The target is a PilT protein domain protein from Halobacteria.

Target sequence: MMFVETDFLLALAKDDDWLQERAVAAVDGYETLETSLVALAEFLAVSDRYEFDRTRAMADLLDIVTVTDEEKQIALKAAKYQDEEGATAFDAVHAATVETKRLRILASDHIYDDLDIDRVALEPPEDERP

Starting minibinder sequence: SKEEEVERIVAGYKRGMERRSVGEAERAVRALERALEEGEGYTEVEKARFMHLLKKARRFLEEAAAAQ

Structure prediction before any mutation:
Amino acid sequence: MMFVETDFLLALAKDDDWLQERAVAAVDGYETLETSLVALAEFLAVSDRYEFDRTRAMADLLDIVTVTDEEKQIALKAAKYQDEEGATAFDAVHAATVETKRLRILASDHIYDDLDIDRVALEPPEDERP
Amino acid sequence: SKEEEVERIVAGYKRGMERRSVGEAERAVRALERALEEGEGYTEVEKARFMHLLKKARRFLEEAAAAQ
């Protein structure tokens, strides 16, 4: 089971993104990609920065990802990540989600390594970046 | 329009899977494969969606064949 967050969703939705090739490969490579309503809300919040059709992209993404349904304990853990580790609110929620559900996260942000979260690199190795 | 074509392809897939129809799933596989091979102005997320649905349709057909 692999959790994906906002940067992954944006990499699929945008016309071009440095993470796009690896995000597309992950759709084929993993049986199940999981996200949260919070990650989808973050996606919506930042989507104004881009020119893609928000409604169409969301419809496409919802066929690709499964949405998790556990929220109560995640909120407490997220608050602790913010207070104790200095994570931003959205990163704290994503970290708390994967910890609670015992998932790995497919992400390019190294903050998850700093939080001792099991991260699979979404970014290409440095020598393979466009 | 490409939007209408995407909707048509996805709807055919969803009907086949809801009905558990081997024939409709086979047609959906062919439509998805054709769309991916041609790539005719589909967005990257649309192509990713097609790949994902194709994988699920193929799995259904494999399971249906094994149950014989």

All structures and binding effects here are predicted by computer rather than measured in a laboratory.

## Design 1: E46D

Would E46D leave the binder holding the target any differently from its parent, the starting design?

Yes, far more weakly, according to the prediction. The binder's Glu46, on helix 3, forms a salt bridge with target Arg56 while lying near the like-charged target Asp60. Aspartate keeps the charge on a shorter side chain, but this variant cannot be placed reliably on the target, so no contacts explain the drop.

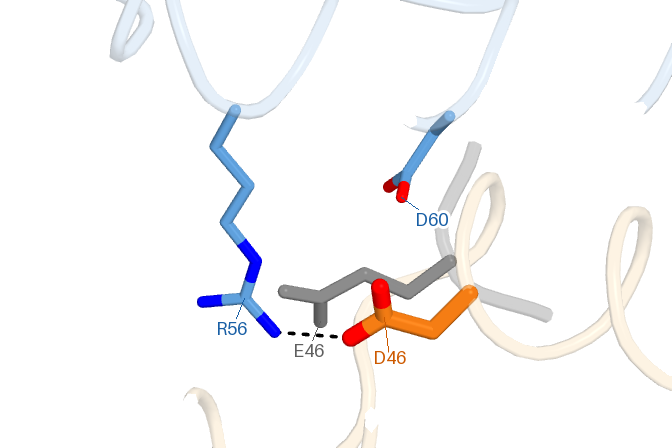
E46D beside target Arg56 and Asp60, with the old side chain gray, the new one orange and target residues blue. Throughout, dashed lines are the polar contacts of just the one model drawn; the description keeps to bonds found in a majority of the models.

## Design 2: A48V

How does predicted affinity change with A48V?

It rises. On the binder's helix 3, Ala48 touches only target Val27, whereas valine also reaches target Leu12, Val24 and Ile64. Filling this hydrophobic patch probably outweighs the hydrogen bonds to the target backbone that binder His52 and Lys55 lose. This design becomes the parent.

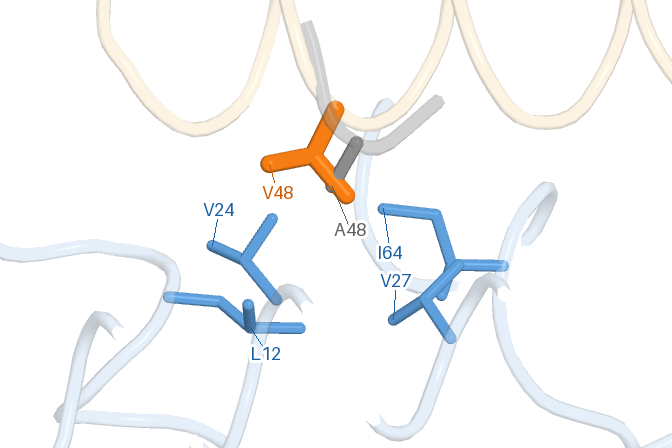
A48V among target Leu12, Val24, Val27 and Ile64.

## Design 3: E3Q

Is E3Q worth making?

Not for binding; essentially no change is expected. The binder's Glu3, on helix 1, pairs with target Arg56 but sits close to the negative target Asp53. Neutral glutamine only grazes both, so an attraction and a repulsion may disappear together. The parent is kept.

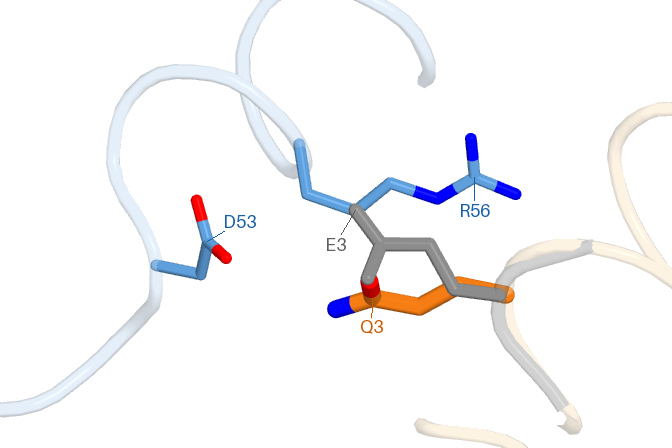
E3Q near target Asp53 and Arg56.

## Design 4: V45K

In terms of binding, is V45K an improvement or a regression over the parent?

A large predicted regression. The binder's Val45, on helix 3, nestles against target Leu12, Ala13, Asp60 and Leu61. With lysine, no dependable bound arrangement emerges, plausibly because a long, charged side chain fits poorly in this mostly nonpolar site.

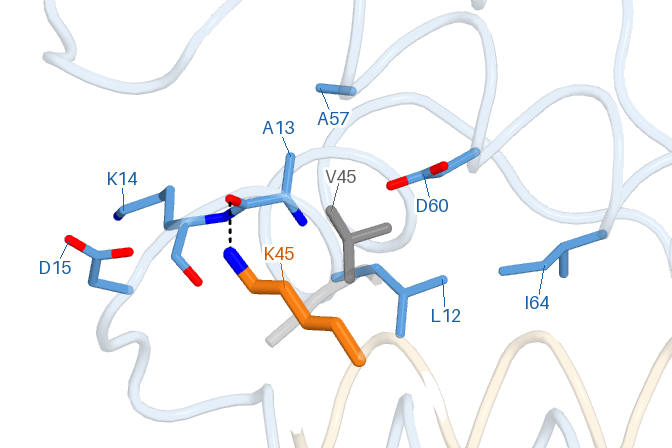
V45K with target residues including Leu12, Ala13 and Asp60.

## Design 5: E44T

Would E44T make the binder bind any differently from the parent?

Yes, stronger binding is predicted. Glu44, on the binder's helix 3, only brushes target Leu12, Lys14, Asp15 and Gln20, while threonine settles against that Gln20. A compact, neutral side chain may suit this spot better, even though binder Val48 loses touch with target Leu12. E44T joins A48V in the parent.

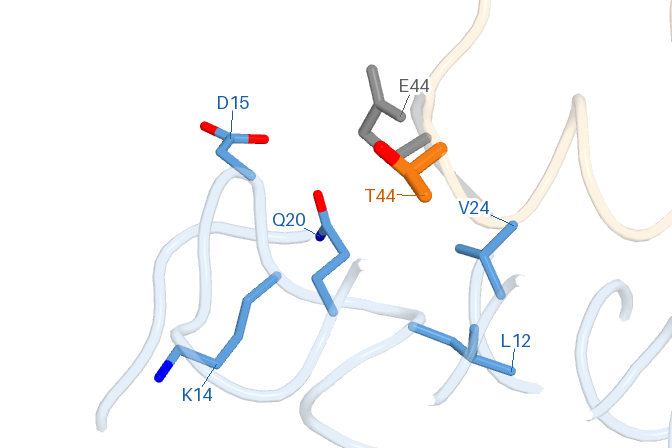
E44T near target Leu12, Lys14, Asp15, Gln20 and Val24.

## Design 6: H52Y

What happens to predicted affinity with H52Y?

It falls. The binder's His52, on helix 3, rests on target Val27; tyrosine keeps that contact and adds target Asp63 and Ile64. The contacts do not explain the loss, but they show that touching more of the target need not help. Histidine stays.

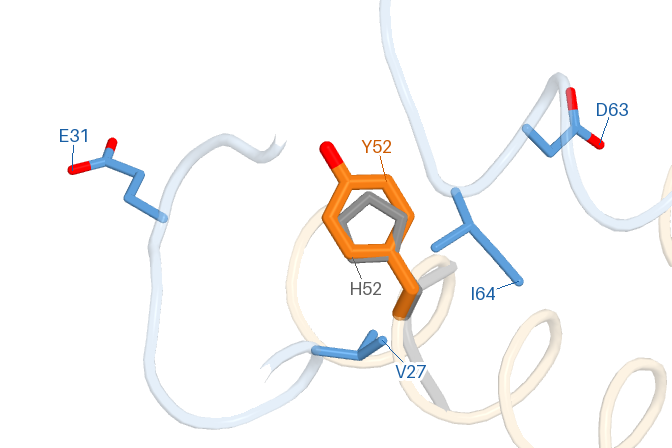
H52Y beside target Val27, Glu31, Asp63 and Ile64.

## Design 7: K14N

Is K14N a worthwhile mutation?

Probably not; binding is predicted to fall. Lys14, on the binder's helix 1, forms a salt bridge with target Asp63. Shorter, uncharged asparagine makes no lasting contact with the target, so the missing charge pair is the likely cost.

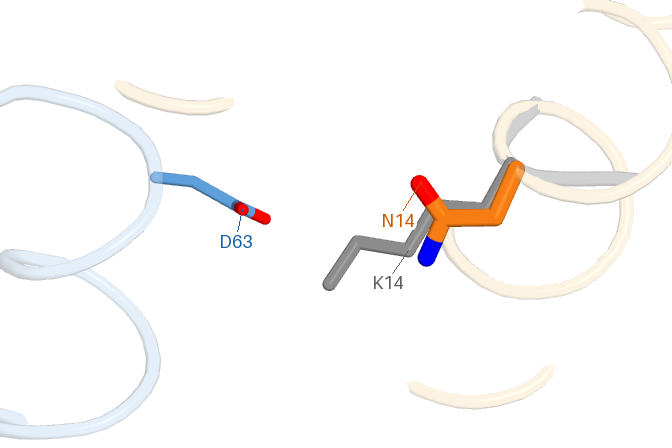
K14N near target Asp63.

## Design 8: V45K

On the parent that now carries Thr44, is V45K an improvement or a regression?

Again a large regression in predicted binding. The binder's Val45 lies against target Leu12, Ala13, Asp60 and Leu61, and the lysine variant has no trustworthy placement. The repeat supports the idea that this site resists a bulky charge.

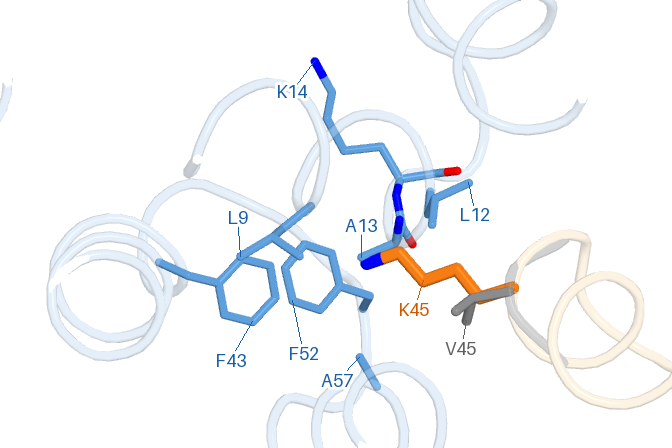
V45K laid onto the earlier design's pose, with target residues including Leu12, Ala13, Phe43 and Phe52.

## Design 9: R59K

Would R59K alter how tightly the binder holds the target?

No, modelled binding is essentially the same. Arginine and lysine at this helix 3 position both form a salt bridge with target Glu31, suggesting that either positive side chain serves. An added bridge from binder Lys55 to target Asp28 brings no clear benefit, and the parent is unchanged.

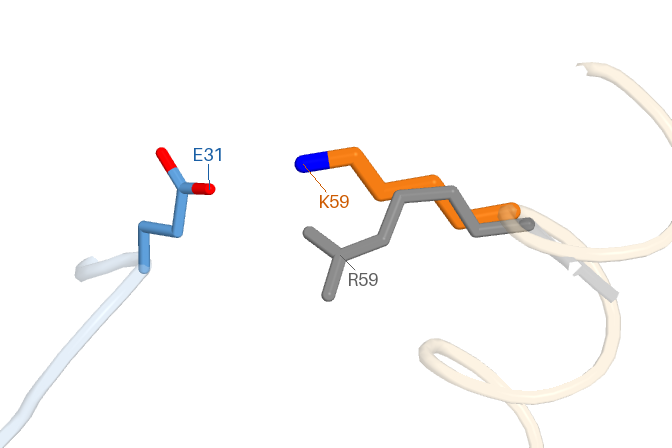
R59K beside target Glu31.

## Design 10: V48M

How does predicted affinity respond to V48M?

It falls. Methionine keeps valine's contacts with target Val24 and Val27 but loses target Ile64, and binder His52 comes off target Val27. New contacts from binder Met51 and Lys55 do not make up the difference. The patch seems to prefer branched valine to both smaller alanine and longer, flexible methionine.

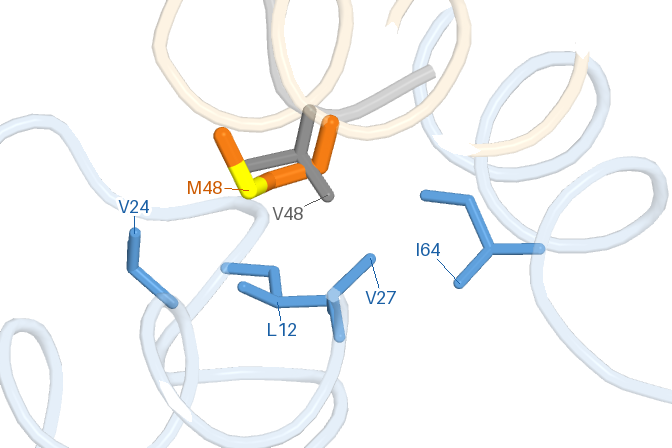
V48M among target Leu12, Val24, Val27 and Ile64.

## Design 11: V45I

Is V45I worth adopting?

Not for binding, which is expected to stay about level. Isoleucine retains valine's contacts with target Leu12, Ala13, Asp60 and Leu61 and also reaches target Ile64. The site apparently accepts a slightly larger branched hydrophobic residue without rewarding it. Valine stays.

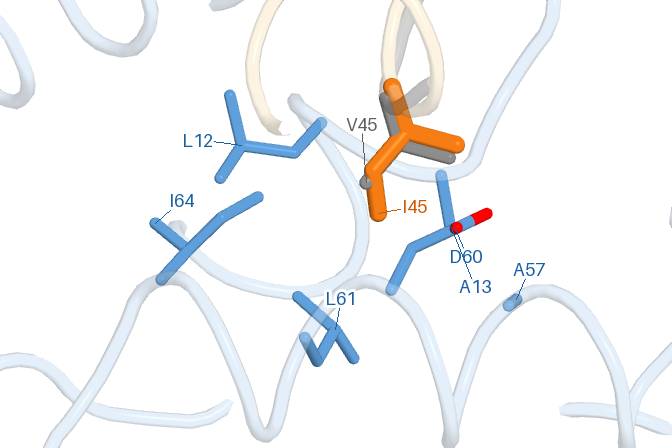
V45I among target Leu12, Ala13, Ala57, Asp60, Leu61 and Ile64.

## Design 12: E3K

For binding, is E3K an improvement or a regression?

Neither; it is predicted to perform on par with the parent. Lysine still leans on target Arg56 but cannot form the salt bridge that binder Glu3 makes. Since even charge reversal is tolerated, that bridge probably adds little overall. The mutation is not carried forward.

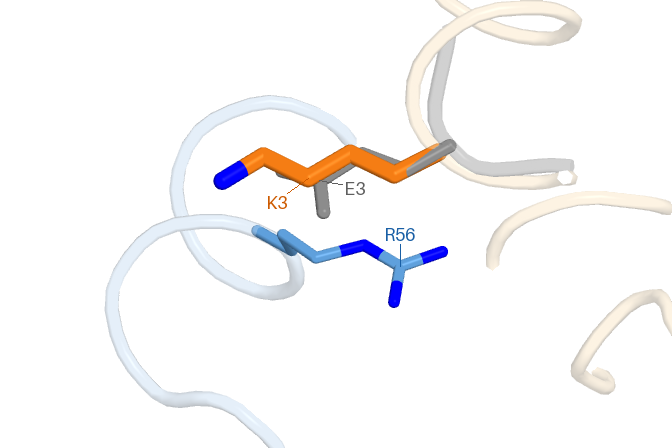
E3K beside target Arg56.

## Design 13: E3Q

With Thr44 in the parent, would E3Q change binding?

No, the computed result is much the same. Glutamine stays against target Arg56 without glutamate's salt bridge, further suggesting that charge matters little at binder position 3. The parent keeps glutamate.

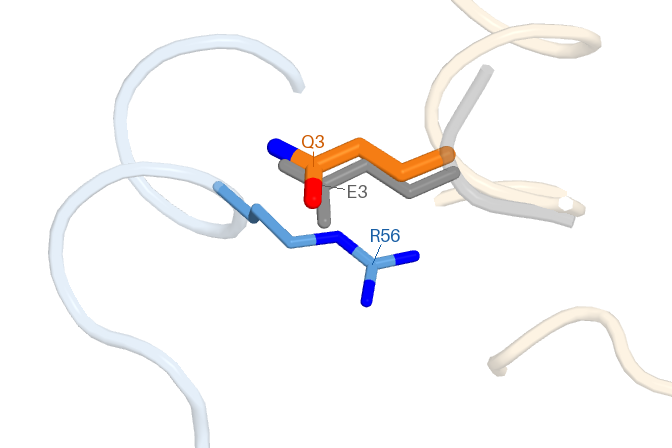
E3Q beside target Arg56.

## Design 14: E46D

What does E46D do to predicted affinity in the parent carrying Val48 and Thr44?

It rises. Aspartate keeps glutamate's salt bridge with target Arg56 and, though still near the like charge of target Asp60, gains a backbone hydrogen bond to it. Binder Gly41, in a loop, adds a backbone hydrogen bond to target Arg56, binder Val45 reaches target Ala57, and binder Arg49 hydrogen-bonds to the backbone of target Ala59.

The shorter side chain may let this region sit closer. The same mutation fares far worse in the starting design, so its benefit seems to depend on A48V, E44T or both. This design becomes the parent.

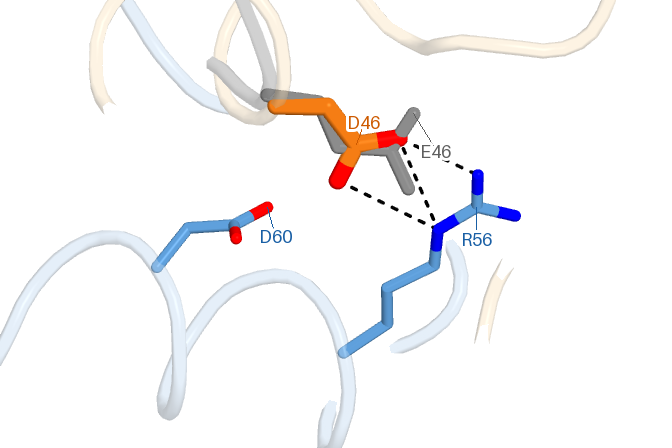
E46D beside target Arg56 and Asp60.

## Design 15: K14D

Is K14D worth introducing?

Probably not; binding is predicted to fall steeply. The salt bridge from binder Lys14 to target Asp63 vanishes, and aspartate finds no stable partner. Binder Glu7 also no longer sits near target Asp60. The loss exceeds that with asparagine, perhaps because this acidic surface repels a negative charge, although the two parents differ.

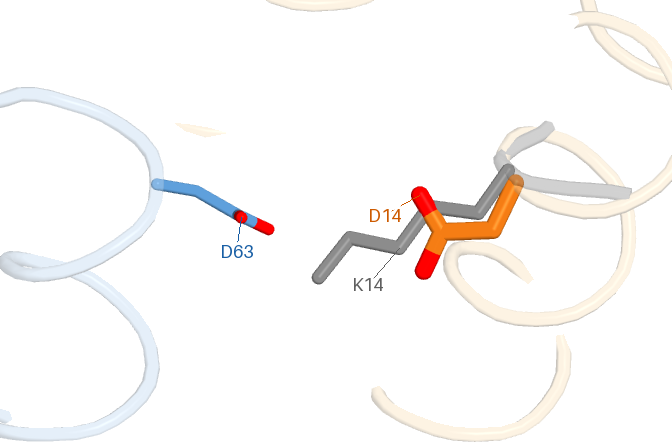
K14D near target Asp63.

## Design 16: V45A

In terms of binding, is V45A an improvement or a regression over the parent?

A large predicted regression. Alanine still touches target Asp60 and gains a backbone-to-backbone hydrogen bond with target Leu12, but gives up valine's packing against target Leu12, Ala13, Ala57 and Leu61. A methyl group is probably too small to fill the site, and the parent is kept.

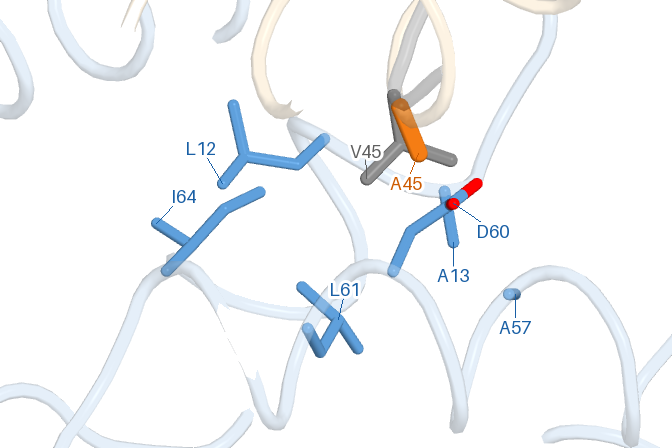
V45A among target Leu12, Ala13, Ala57, Asp60, Leu61 and Ile64.

## The resulting binder

The best overall is design 14, which combines E44T, E46D and A48V. It is predicted to bind far better than the starting design, and its interface is modelled with confidence.

Final sequence: SKEEEVERIVAGYKRGMERRSVGEAERAVRALERALEEGEGYTTVDKVRFMHLLKKARRFLEEAAAAQ

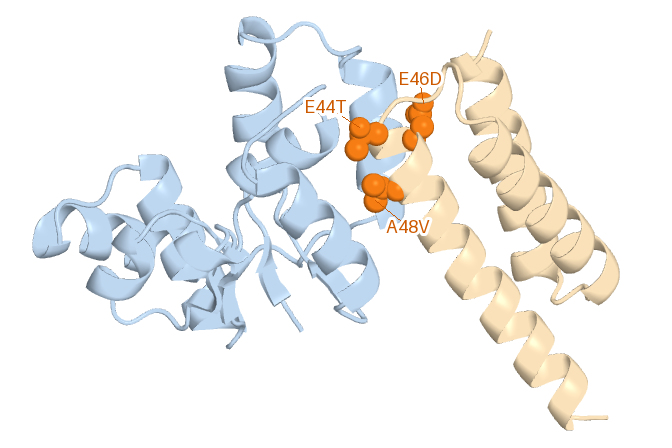
The whole final complex, with the target pale blue, the binder pale orange and side chains that differ from the start as orange spheres.

## What this target wants

The predictions favor a binder whose helix 3 sets branched hydrophobic side chains against the target's nonpolar surface: valine or isoleucine at position 45 and valine at 48. Beside them, they favor threonine at 44 and, once Thr44 and Val48 are present, aspartate at 46 facing target Arg56.

Around this core, positive binder residues meet acidic target residues: Lys14 pairs with target Asp63, and arginine or lysine at 59 with target Glu31. Binder Arg49 bridges to target Asp60 and Asp63, and binder Lys55 to target Asp28, though neither is tested by mutation. Binder position 3 accepts glutamate, glutamine or lysine.

For predicted binding, the binder residues to avoid are lysine or alanine at 45, methionine or alanine at 48, tyrosine at 52, and asparagine or especially aspartate at 14.